The target is an HPr domain-containing protein from Bacillaceae, possibly just one domain of it: MVLKTIQLNRKSGLDSRAINQLVQVTSQFESDIYLTYNGHKVNCKSIMGVLSLAIPNNAEISLEASGSDDREALKQLIETIETLN

The starting design is an antibody Fv: VH: DVQLQESGPSLVKPSQTLSLTCSVTGDSIGSGKWSWIRKFPGNRLEYMGFVRSSGRTGYNPSLKSRISITRDTSKNQYYLDLNSVTTEDTATYYCANGILDYWGQGTLVTVSA VL: DIVLTQSPATLSVTPGNSVSLSCRASQSVGYNLHWYQQKSHESPRLLIKYANLRVSGIPSRFSGSGSGTDFTLSINSVETEDFGMYFCQQSKKDHSTFGGGTKLEIK

Here is the predicted structure of the unmutated complex.
Amino acid sequence: MVLKTIQLNRKSGLDSRAINQLVQVTSQFESDIYLTYNGHKVNCKSIMGVLSLAIPNNAEISLEASGSDDREALKQLIETIETLN
Amino acid sequence: DVQLQESGPSLVKPSQTLSLTCSVTGDSIGSGKWSWIRKFPGNRLEYMGFVRSSGRTGYNPSLKSRISITRDTSKNQYYLDLNSVTTEDTATYYCANGILDYWGQGTLVTVSA
Amino acid sequence: DIVLTQSPATLSVTPGNSVSLSCRASQSVGYNLHWYQQKSHESPRLLIKYANLRVSGIPSRFSGSGSGTDFTLSINSVETEDFGMYFCQQSKKDHSTFGGGTKLEIK
Repeated sequence: MVLKTIQLNRKSGLDSRAINQLVQVTSQFESDIYLTYNGHKVNCKSIMGVLSLAIPNNAEISLEASGSDDREALKQLIETIETLN
Repeated sequence: DVQLQESGPSLVKPSQTLSLTCSVTGDSIGSGKWSWIRKFPGNRLEYMGFVRSSGRTGYNPSLKSRISITRDTSKNQYYLDLNSVTTEDTATYYCANGILDYWGQGTLVTVSA
Repeated sequence: DIVLTQSPATLSVTPGNSVSLSCRASQSVGYNLHWYQQKSHESPRLLIKYANLRVSGIPSRFSGSGSGTDFTLSINSVETEDFGMYFCQQSKKDHSTFGGGTKLEIK
């Protein structure tokens, strides 16, 4: 299991297009992947789950992955979020 | 840095089994996905398949009846076996990690009588 | 199988000019499309992952765009070191596939 906390710097937050791309990247991995914002934890492979967090601009979020490809999954997920930001 | 290196025969006769080894240094194959790819004469790339650290495999459907990809985590190696080869299997064979950002140098295998 | 069709097969360009390489998928792959460069006698090198994410260490003149079925690799101000083969690859399914490649050569 690996865990990383990141600071978002988006002016518009994560919109539905960004979330759809994020979920498609996440779904390539076998690991269980969770995103936490403000104490609420959701499955990062669920578009509706991530949308439900309504993550604002400049939010601090945590990502965790657990499974056979968890290190690779977390690396790719962070890089995707940073590019979308 | 992660390094991958293919080893095995450079010449195989038709109907035999092609067996290759990928030796990995700088990372453990006890995590992630490990792939085999080949390049035919004429620069066509073909994804052959993978083995995950869990032991789960996925194979190119055109090869499914002849291919086996296995691993030995204690040796940090994974393997390709391709049965019943023909001259059409002549190619450069590469091993690569799961996101294909680290590749071996490739090994040319010629299938001829 | 998801078929990836790359066009053109060969691109002749004078260094300093910009080019675009096309990859079209037979069905949607979302963002699961990656670009590689392969020079003579070398292994492939990953340039762009997930349609538009440039890999660390890859020069900024390389960029990727598109999603679904239509994808583009752009090289602004081509340099002499950029000549070689370019391949796209989809990872949407366990059975990954590559495009037929585009050869970038000096005009």

The site is mostly helical, taking in the target's Gln21, Gln24, Val25 and Gln28, along with Glu72, Gln76, Glu79, Thr80 and Thr83. Loops contribute Glu30, Ser68 and Asp69. At the start, the heavy chain mainly faces these loops and the light chain the helices.

Binder residues are marked heavy or light, the rest belong to the target, and numbering runs sequentially along each chain. All structures and outcomes here are predictions, with no binding measurements behind them. Each trial is compared with the reference, the best design so far.

## Trial 1: heavy 52

What does lysine in place of heavy Arg52 do? It is predicted to weaken binding greatly. The arginine, in CDR-H2, packs against Glu30 and forms salt bridges with Glu30 and Asp69, whereas the variant cannot be placed reliably. Lysine keeps the charge, so arginine's reach and broad guanidinium group probably matter too.

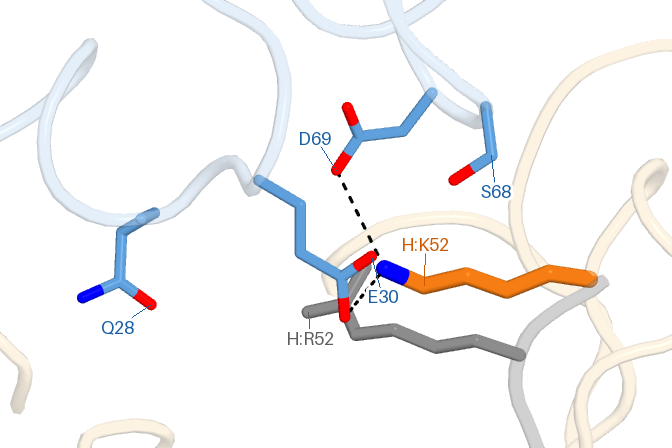
Lysine (new, orange) in place of heavy Arg52 (old, gray), with the target's Glu30 and Asp69 in blue. Here and below, any dashes link polar atoms that lie close in one sampled model; the text counts only contacts that most of the models share.

## Trial 2: light 92

How does valine in place of light Lys92 fare? It is predicted to be neutral, and the reference stays. This CDR-L3 lysine only grazes Gln28, and valine makes no consistent contact, so little seems to be at stake. Light Asn32 stops packing on Gln28 without evident cost.

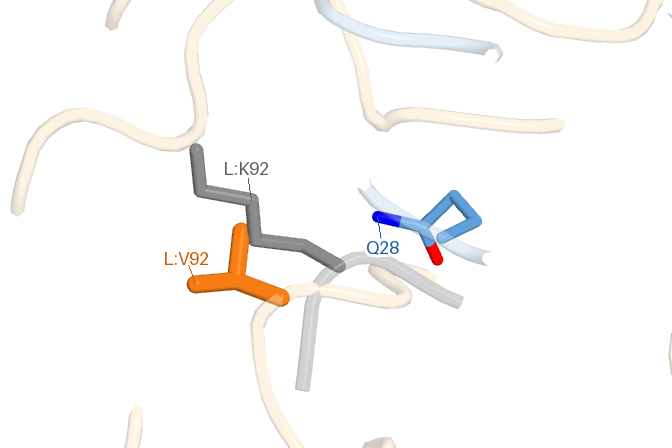
Valine in place of light Lys92, with Gln28.

## Trial 3: light 50

What about tryptophan in place of light Tyr50? It is predicted to improve binding greatly and becomes the reference. The tyrosine, in CDR-L2, packs on Val25. Tryptophan keeps that contact, adds packing on Gln28 and hydrogen-bonds to Gln21 through its backbone. The larger ring probably covers this helical surface more fully.

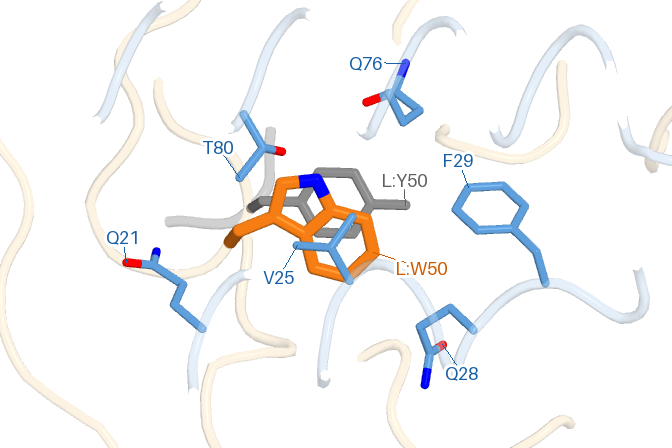
Tryptophan in place of light Tyr50, with Gln21, Val25 and Gln28.

## Trial 4: light 31, 52 and 92

What comes of tryptophan in place of light Tyr31, isoleucine in place of light Asn52 and tyrosine in place of light Lys92? The variant ranks far worse. In CDR-L1, tryptophan keeps the tyrosine's contacts with Gln21 and Gln24 and extends to Arg17, while light 92 remains marginal. Isoleucine cannot make the asparagine's hydrogen bond to Gln21, a plausible cost that this combination does not isolate.

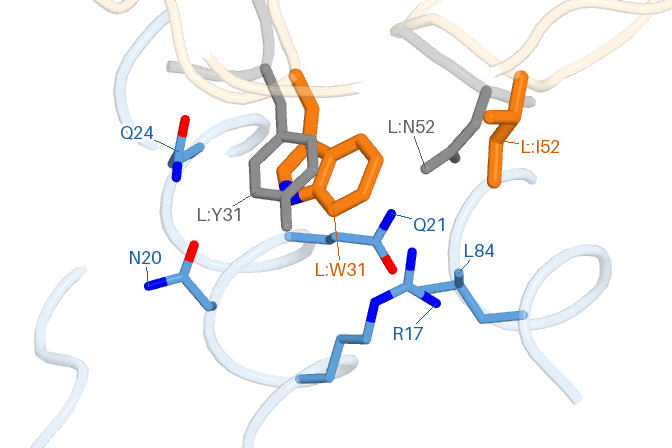
Tryptophan in place of light Tyr31 and isoleucine in place of light Asn52, with Arg17, Gln21 and Gln24.

## Trial 5: heavy 31, light 30 and 31

How does the design respond to aspartate in place of heavy Ser31, serine in place of light Gly30 and histidine in place of light Tyr31? The set is expected to hurt binding. In CDR-H1, aspartate trades serine's hydrogen bond to the Ser68 backbone for bonds to the backbone of Asp70, Arg71 and Glu72, but lies near Asp70's like charge. Histidine hydrogen-bonds to Gln24 yet gives up packing on Gln21, and light Trp50 loses its bond to Gln21. Light 30 stays peripheral. Repulsion and the loosened hold on Gln21 may outweigh the gains.

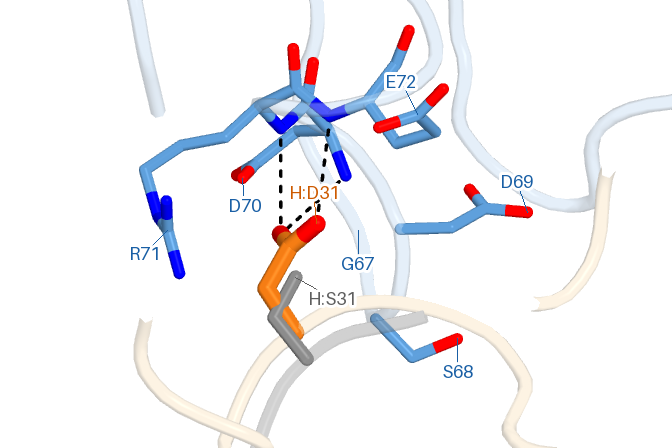
Aspartate in place of heavy Ser31, with Ser68, Asp70, Arg71 and Glu72.

## Trial 6: light 32, 49 and 52

What follows from serine in place of light Asn32, arginine in place of light Lys49 and tyrosine in place of light Asn52? A large predicted weakening of binding, with no dependable pose. In the reference, the asparagines hydrogen-bond to Gln28 and Gln21 respectively, and the framework lysine engages Gln76 and Glu79. Each replacement changes the reach of a polar contact, so any could be responsible.

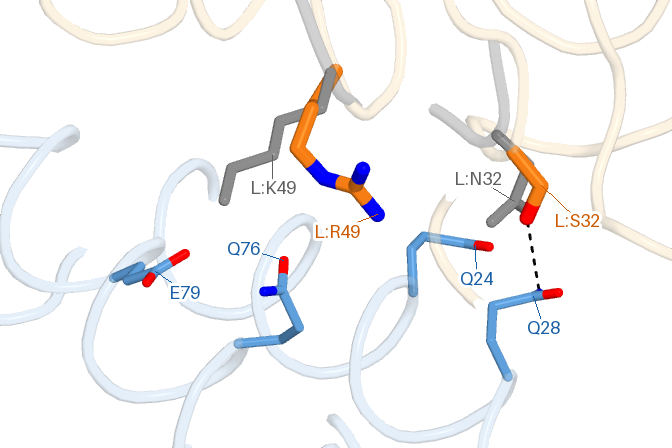
Arginine in place of light Lys49 and serine in place of light Asn32, with Gln28, Gln76 and Glu79.

## Trial 7: heavy 53

What is the effect of aspartate in place of heavy Ser53? It is predicted to be strongly deleterious. Serine hydrogen-bonds to the Ser68 backbone, while the variant's position on the target is uncertain. A carboxylate is probably unwelcome beside the acidic loop bearing Asp69.

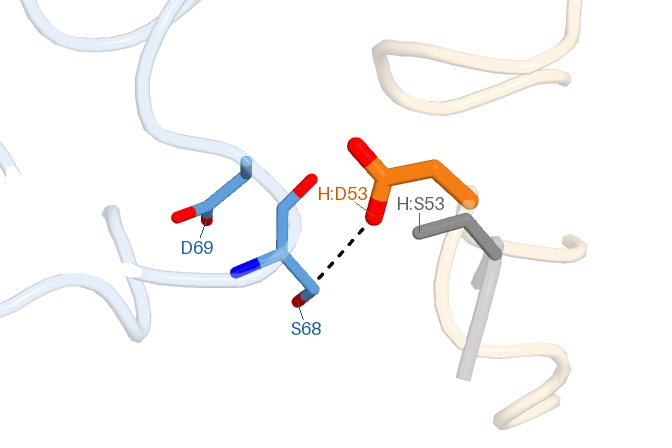
Aspartate in place of heavy Ser53, with Ser68 and Asp69.

## Trial 8: heavy 32, 53 and 99

What happens with tyrosine in place of heavy Gly32, arginine in place of heavy Ser53 and leucine in place of heavy Ile99? Together they are predicted to strengthen binding, and all enter the reference. Arginine keeps the bond to the Ser68 backbone, packs on that residue and forms a salt bridge with Glu72. Tyrosine exchanges glycine's backbone bond to Ser68 for packing on Phe29, Asp69 and Glu72. Leucine, in CDR-H3, touches Gln76 more lightly than isoleucine does. Nearby, heavy Ser54 gains a hydrogen bond to Glu30 as heavy Arg52 loses its salt bridge there. Added positive charge plausibly suits this acidic patch, though the credit cannot be divided.

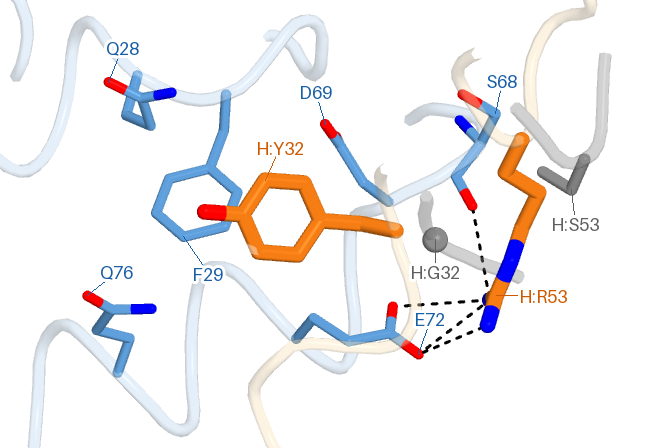
Tyrosine in place of heavy Gly32 and arginine in place of heavy Ser53, with Phe29, Ser68, Asp69 and Glu72.

## Trial 9: heavy 54, light 31 and 53

Where do asparagine in place of heavy Ser54, aspartate in place of light Tyr31 and tyrosine in place of light Leu53 leave the design? It ranks far worse and has no trustworthy pose. The original residues respectively hydrogen-bond to Glu30, pack along Asn20, Gln21 and Gln24, and rest on Thr83. Trading the ring at light 31 for a small charged group is one possible cause among these.

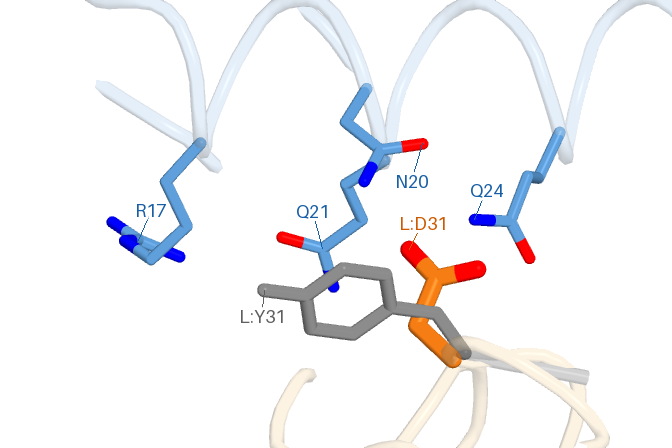
Aspartate in place of light Tyr31, overlaid on the reference pose, with Asn20, Gln21 and Gln24.

## Trial 10: heavy 29 and 32, light 32

What results from glutamate in place of heavy Ile29, glycine in place of heavy Tyr32 and leucine in place of light Asn32? The combination is predicted to be beneficial and becomes the reference. Leucine replaces a hydrogen bond to Gln24 with packing on Gln24 and Gln28, whose side chains offer nonpolar stems. The restored glycine gives up the ring's packing but bonds to Glu72 through its backbone. Glutamate merely brushes Arg71, where isoleucine packed on Lys75, Gln76 and Glu79.

Heavy Arg52 regains its salt bridge with Glu30 and light Lys49 its bond to Gln76, while heavy Arg53 loses its bridge to Glu72. The gain may reflect a better overall seating.

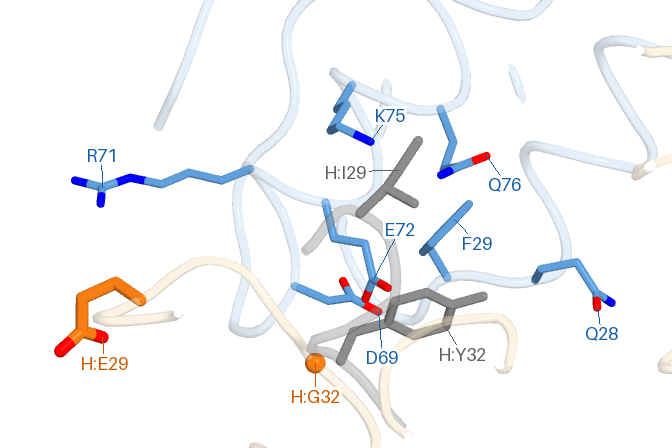
Glycine in place of heavy Tyr32 and glutamate in place of heavy Ile29, with Arg71, Glu72, Lys75 and Gln76.

## Trial 11: light 49

What does glutamate in place of light Lys49 bring? Binding is predicted to be severely impaired, and no reliable pose emerges. The lysine hydrogen-bonds to Gln76 and forms a salt bridge with Glu79. Reversing its charge probably turns that attraction into repulsion.

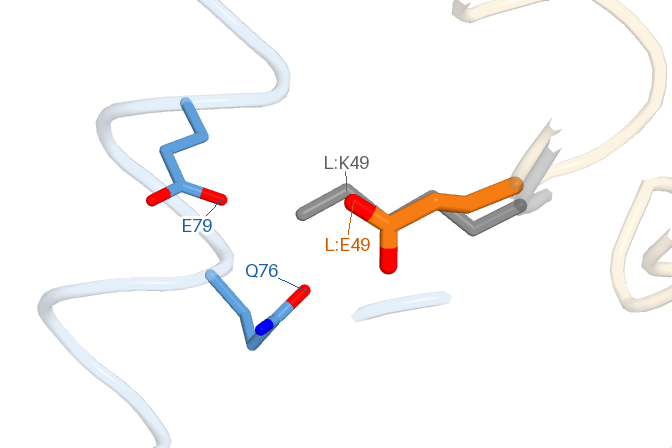
Glutamate in place of light Lys49, overlaid on the reference pose, with Gln76 and Glu79.

## Trial 12: heavy 52, light 30 and 32

How do asparagine in place of heavy Arg52, glutamine in place of light Gly30 and proline in place of light Leu32 perform? They are expected to hurt binding badly. Asparagine hydrogen-bonds to Glu30, but arginine's salt bridges and its bond to the Gln28 backbone are gone. Proline packs on Gln28 without Gln24, and neighboring light Tyr31 loses its backbone bond to Gln24. Light 30 still contributes little contact. Given trial 1, losing the arginine is a likely contributor.

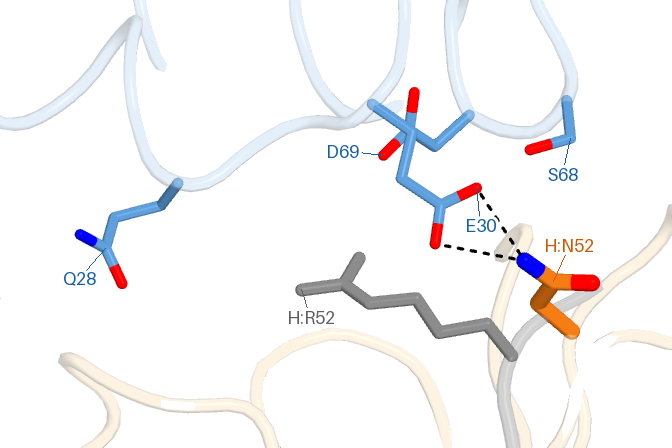
Asparagine in place of heavy Arg52, with Gln28, Glu30 and Asp69.

## Trial 13: heavy 53 and 54, light 32

What about glycine in place of heavy Arg53, arginine in place of heavy Ser54 and aspartate in place of light Leu32? This variant ranks far worse and cannot be positioned with confidence. The substitutions remove the side chains that hold Ser68, bond to Glu30 and pack on Gln24 and Gln28. Moving the arginine along by one residue does not appear to compensate, though the aspartate may also be costly.

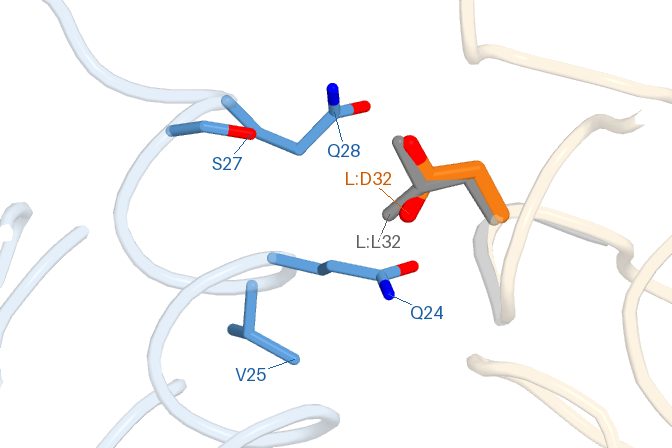
Aspartate in place of light Leu32, overlaid on the reference pose, with Gln24 and Gln28.

## Trial 14: heavy 98, light 31 and 32

What do proline in place of heavy Gly98, tryptophan in place of light Tyr31 and isoleucine in place of light Leu32 do? They are predicted to impair binding. Tryptophan keeps the tyrosine's contacts and adds Arg17 and Asn20, isoleucine packs where leucine did, and proline loses only a faint touch on Glu72. These contacts do not explain the decline, although proline might constrain CDR-H3.

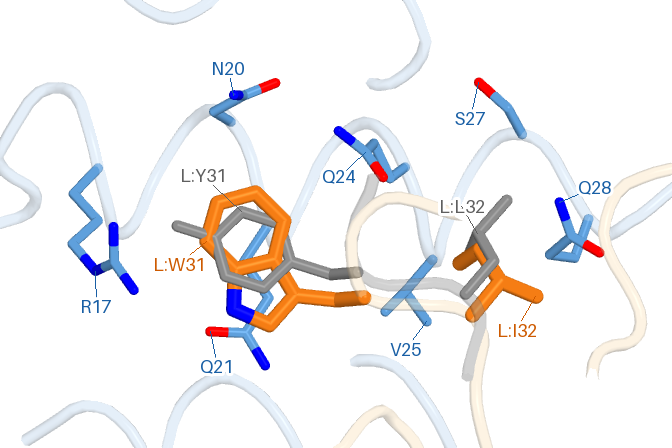
Tryptophan in place of light Tyr31 and isoleucine in place of light Leu32, with Arg17, Asn20, Gln24 and Gln28.

## Trial 15: heavy 29, 32 and 54

How does the design fare with tyrosine in place of heavy Glu29, tyrosine in place of heavy Gly32 and proline in place of heavy Ser54? It ranks worse. The first ring packs on Arg71 and the second on Phe29, Asp69 and Glu72. However, glycine's backbone bond to Glu72, serine's bond to Glu30 and heavy Arg52's bond to the Gln28 backbone disappear, and heavy Asp101 nears the like-charged Glu72. The polar losses may outweigh the packing. Tyrosine at heavy 32 accompanied a gain in trial 8, so its effect is unresolved.

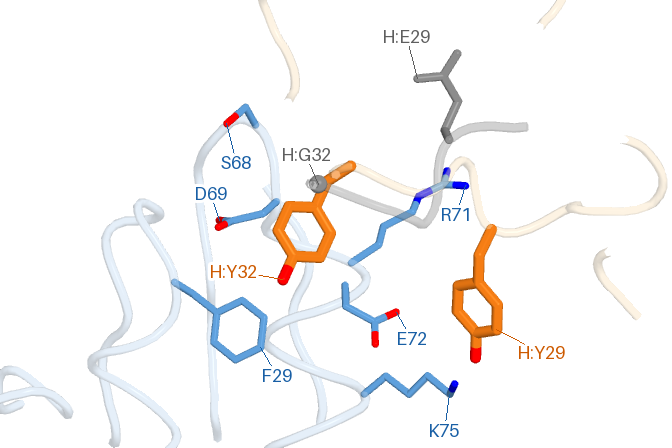
Tyrosines in place of heavy Gly32 and Glu29, with Phe29, Asp69, Arg71 and Glu72.

## What the target wants

The best design overall comes from trial 10: VH: DVQLQESGPSLVKPSQTLSLTCSVTGDSEGSGKWSWIRKFPGNRLEYMGFVRRSGRTGYNPSLKSRISITRDTSKNQYYLDLNSVTTEDTATYYCANGLLDYWGQGTLVTVSA VL: DIVLTQSPATLSVTPGNSVSLSCRASQSVGYLLHWYQQKSHESPRLLIKWANLRVSGIPSRFSGSGSGTDFTLSINSVETEDFGMYFCQQSKKDHSTFGGGTKLEIK

It carries heavy Glu29, Arg53 and Leu99 and light Leu32 and Trp50. It ranks far better than the start, and its interface is predicted with confidence.

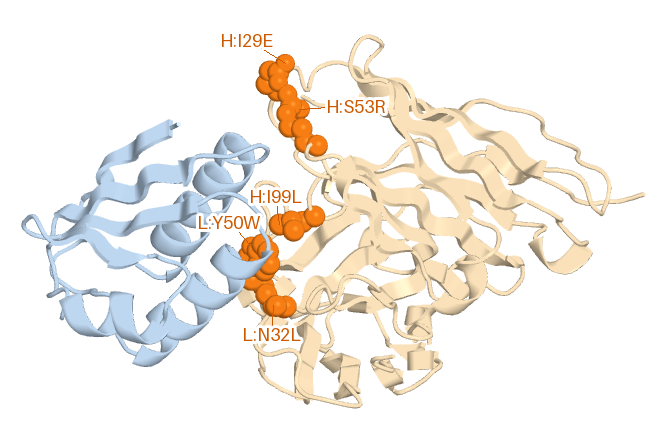
The final complex, with the target pale blue, the binder pale orange and side chains that differ from the start as orange spheres.

The predictions favor positive charge facing the target's acids: arginine specifically at heavy 52 for Glu30 and Asp69, and lysine at light 49 for Glu79. Heavy Arg56, never varied, also pairs with Glu30. On the helical face, they favor a large aromatic ring at light 50 against Val25, the only gain traced to a single substitution.

Support is less direct for heavy Arg53 on Ser68, light Tyr31 and Leu32 along Gln21, Gln24 and Gln28, and light Leu53 on Thr80 and Thr83. The same goes for the small hydrogen-bonding residues heavy Gly32, heavy Ser54 and light Asn52.

The predictions argue against acidic side chains at heavy 53 and light 49, and against giving up heavy Arg52. Added bulk is no general remedy, since tryptophan at light 31 touches more of the target yet appears only in designs that rank worse.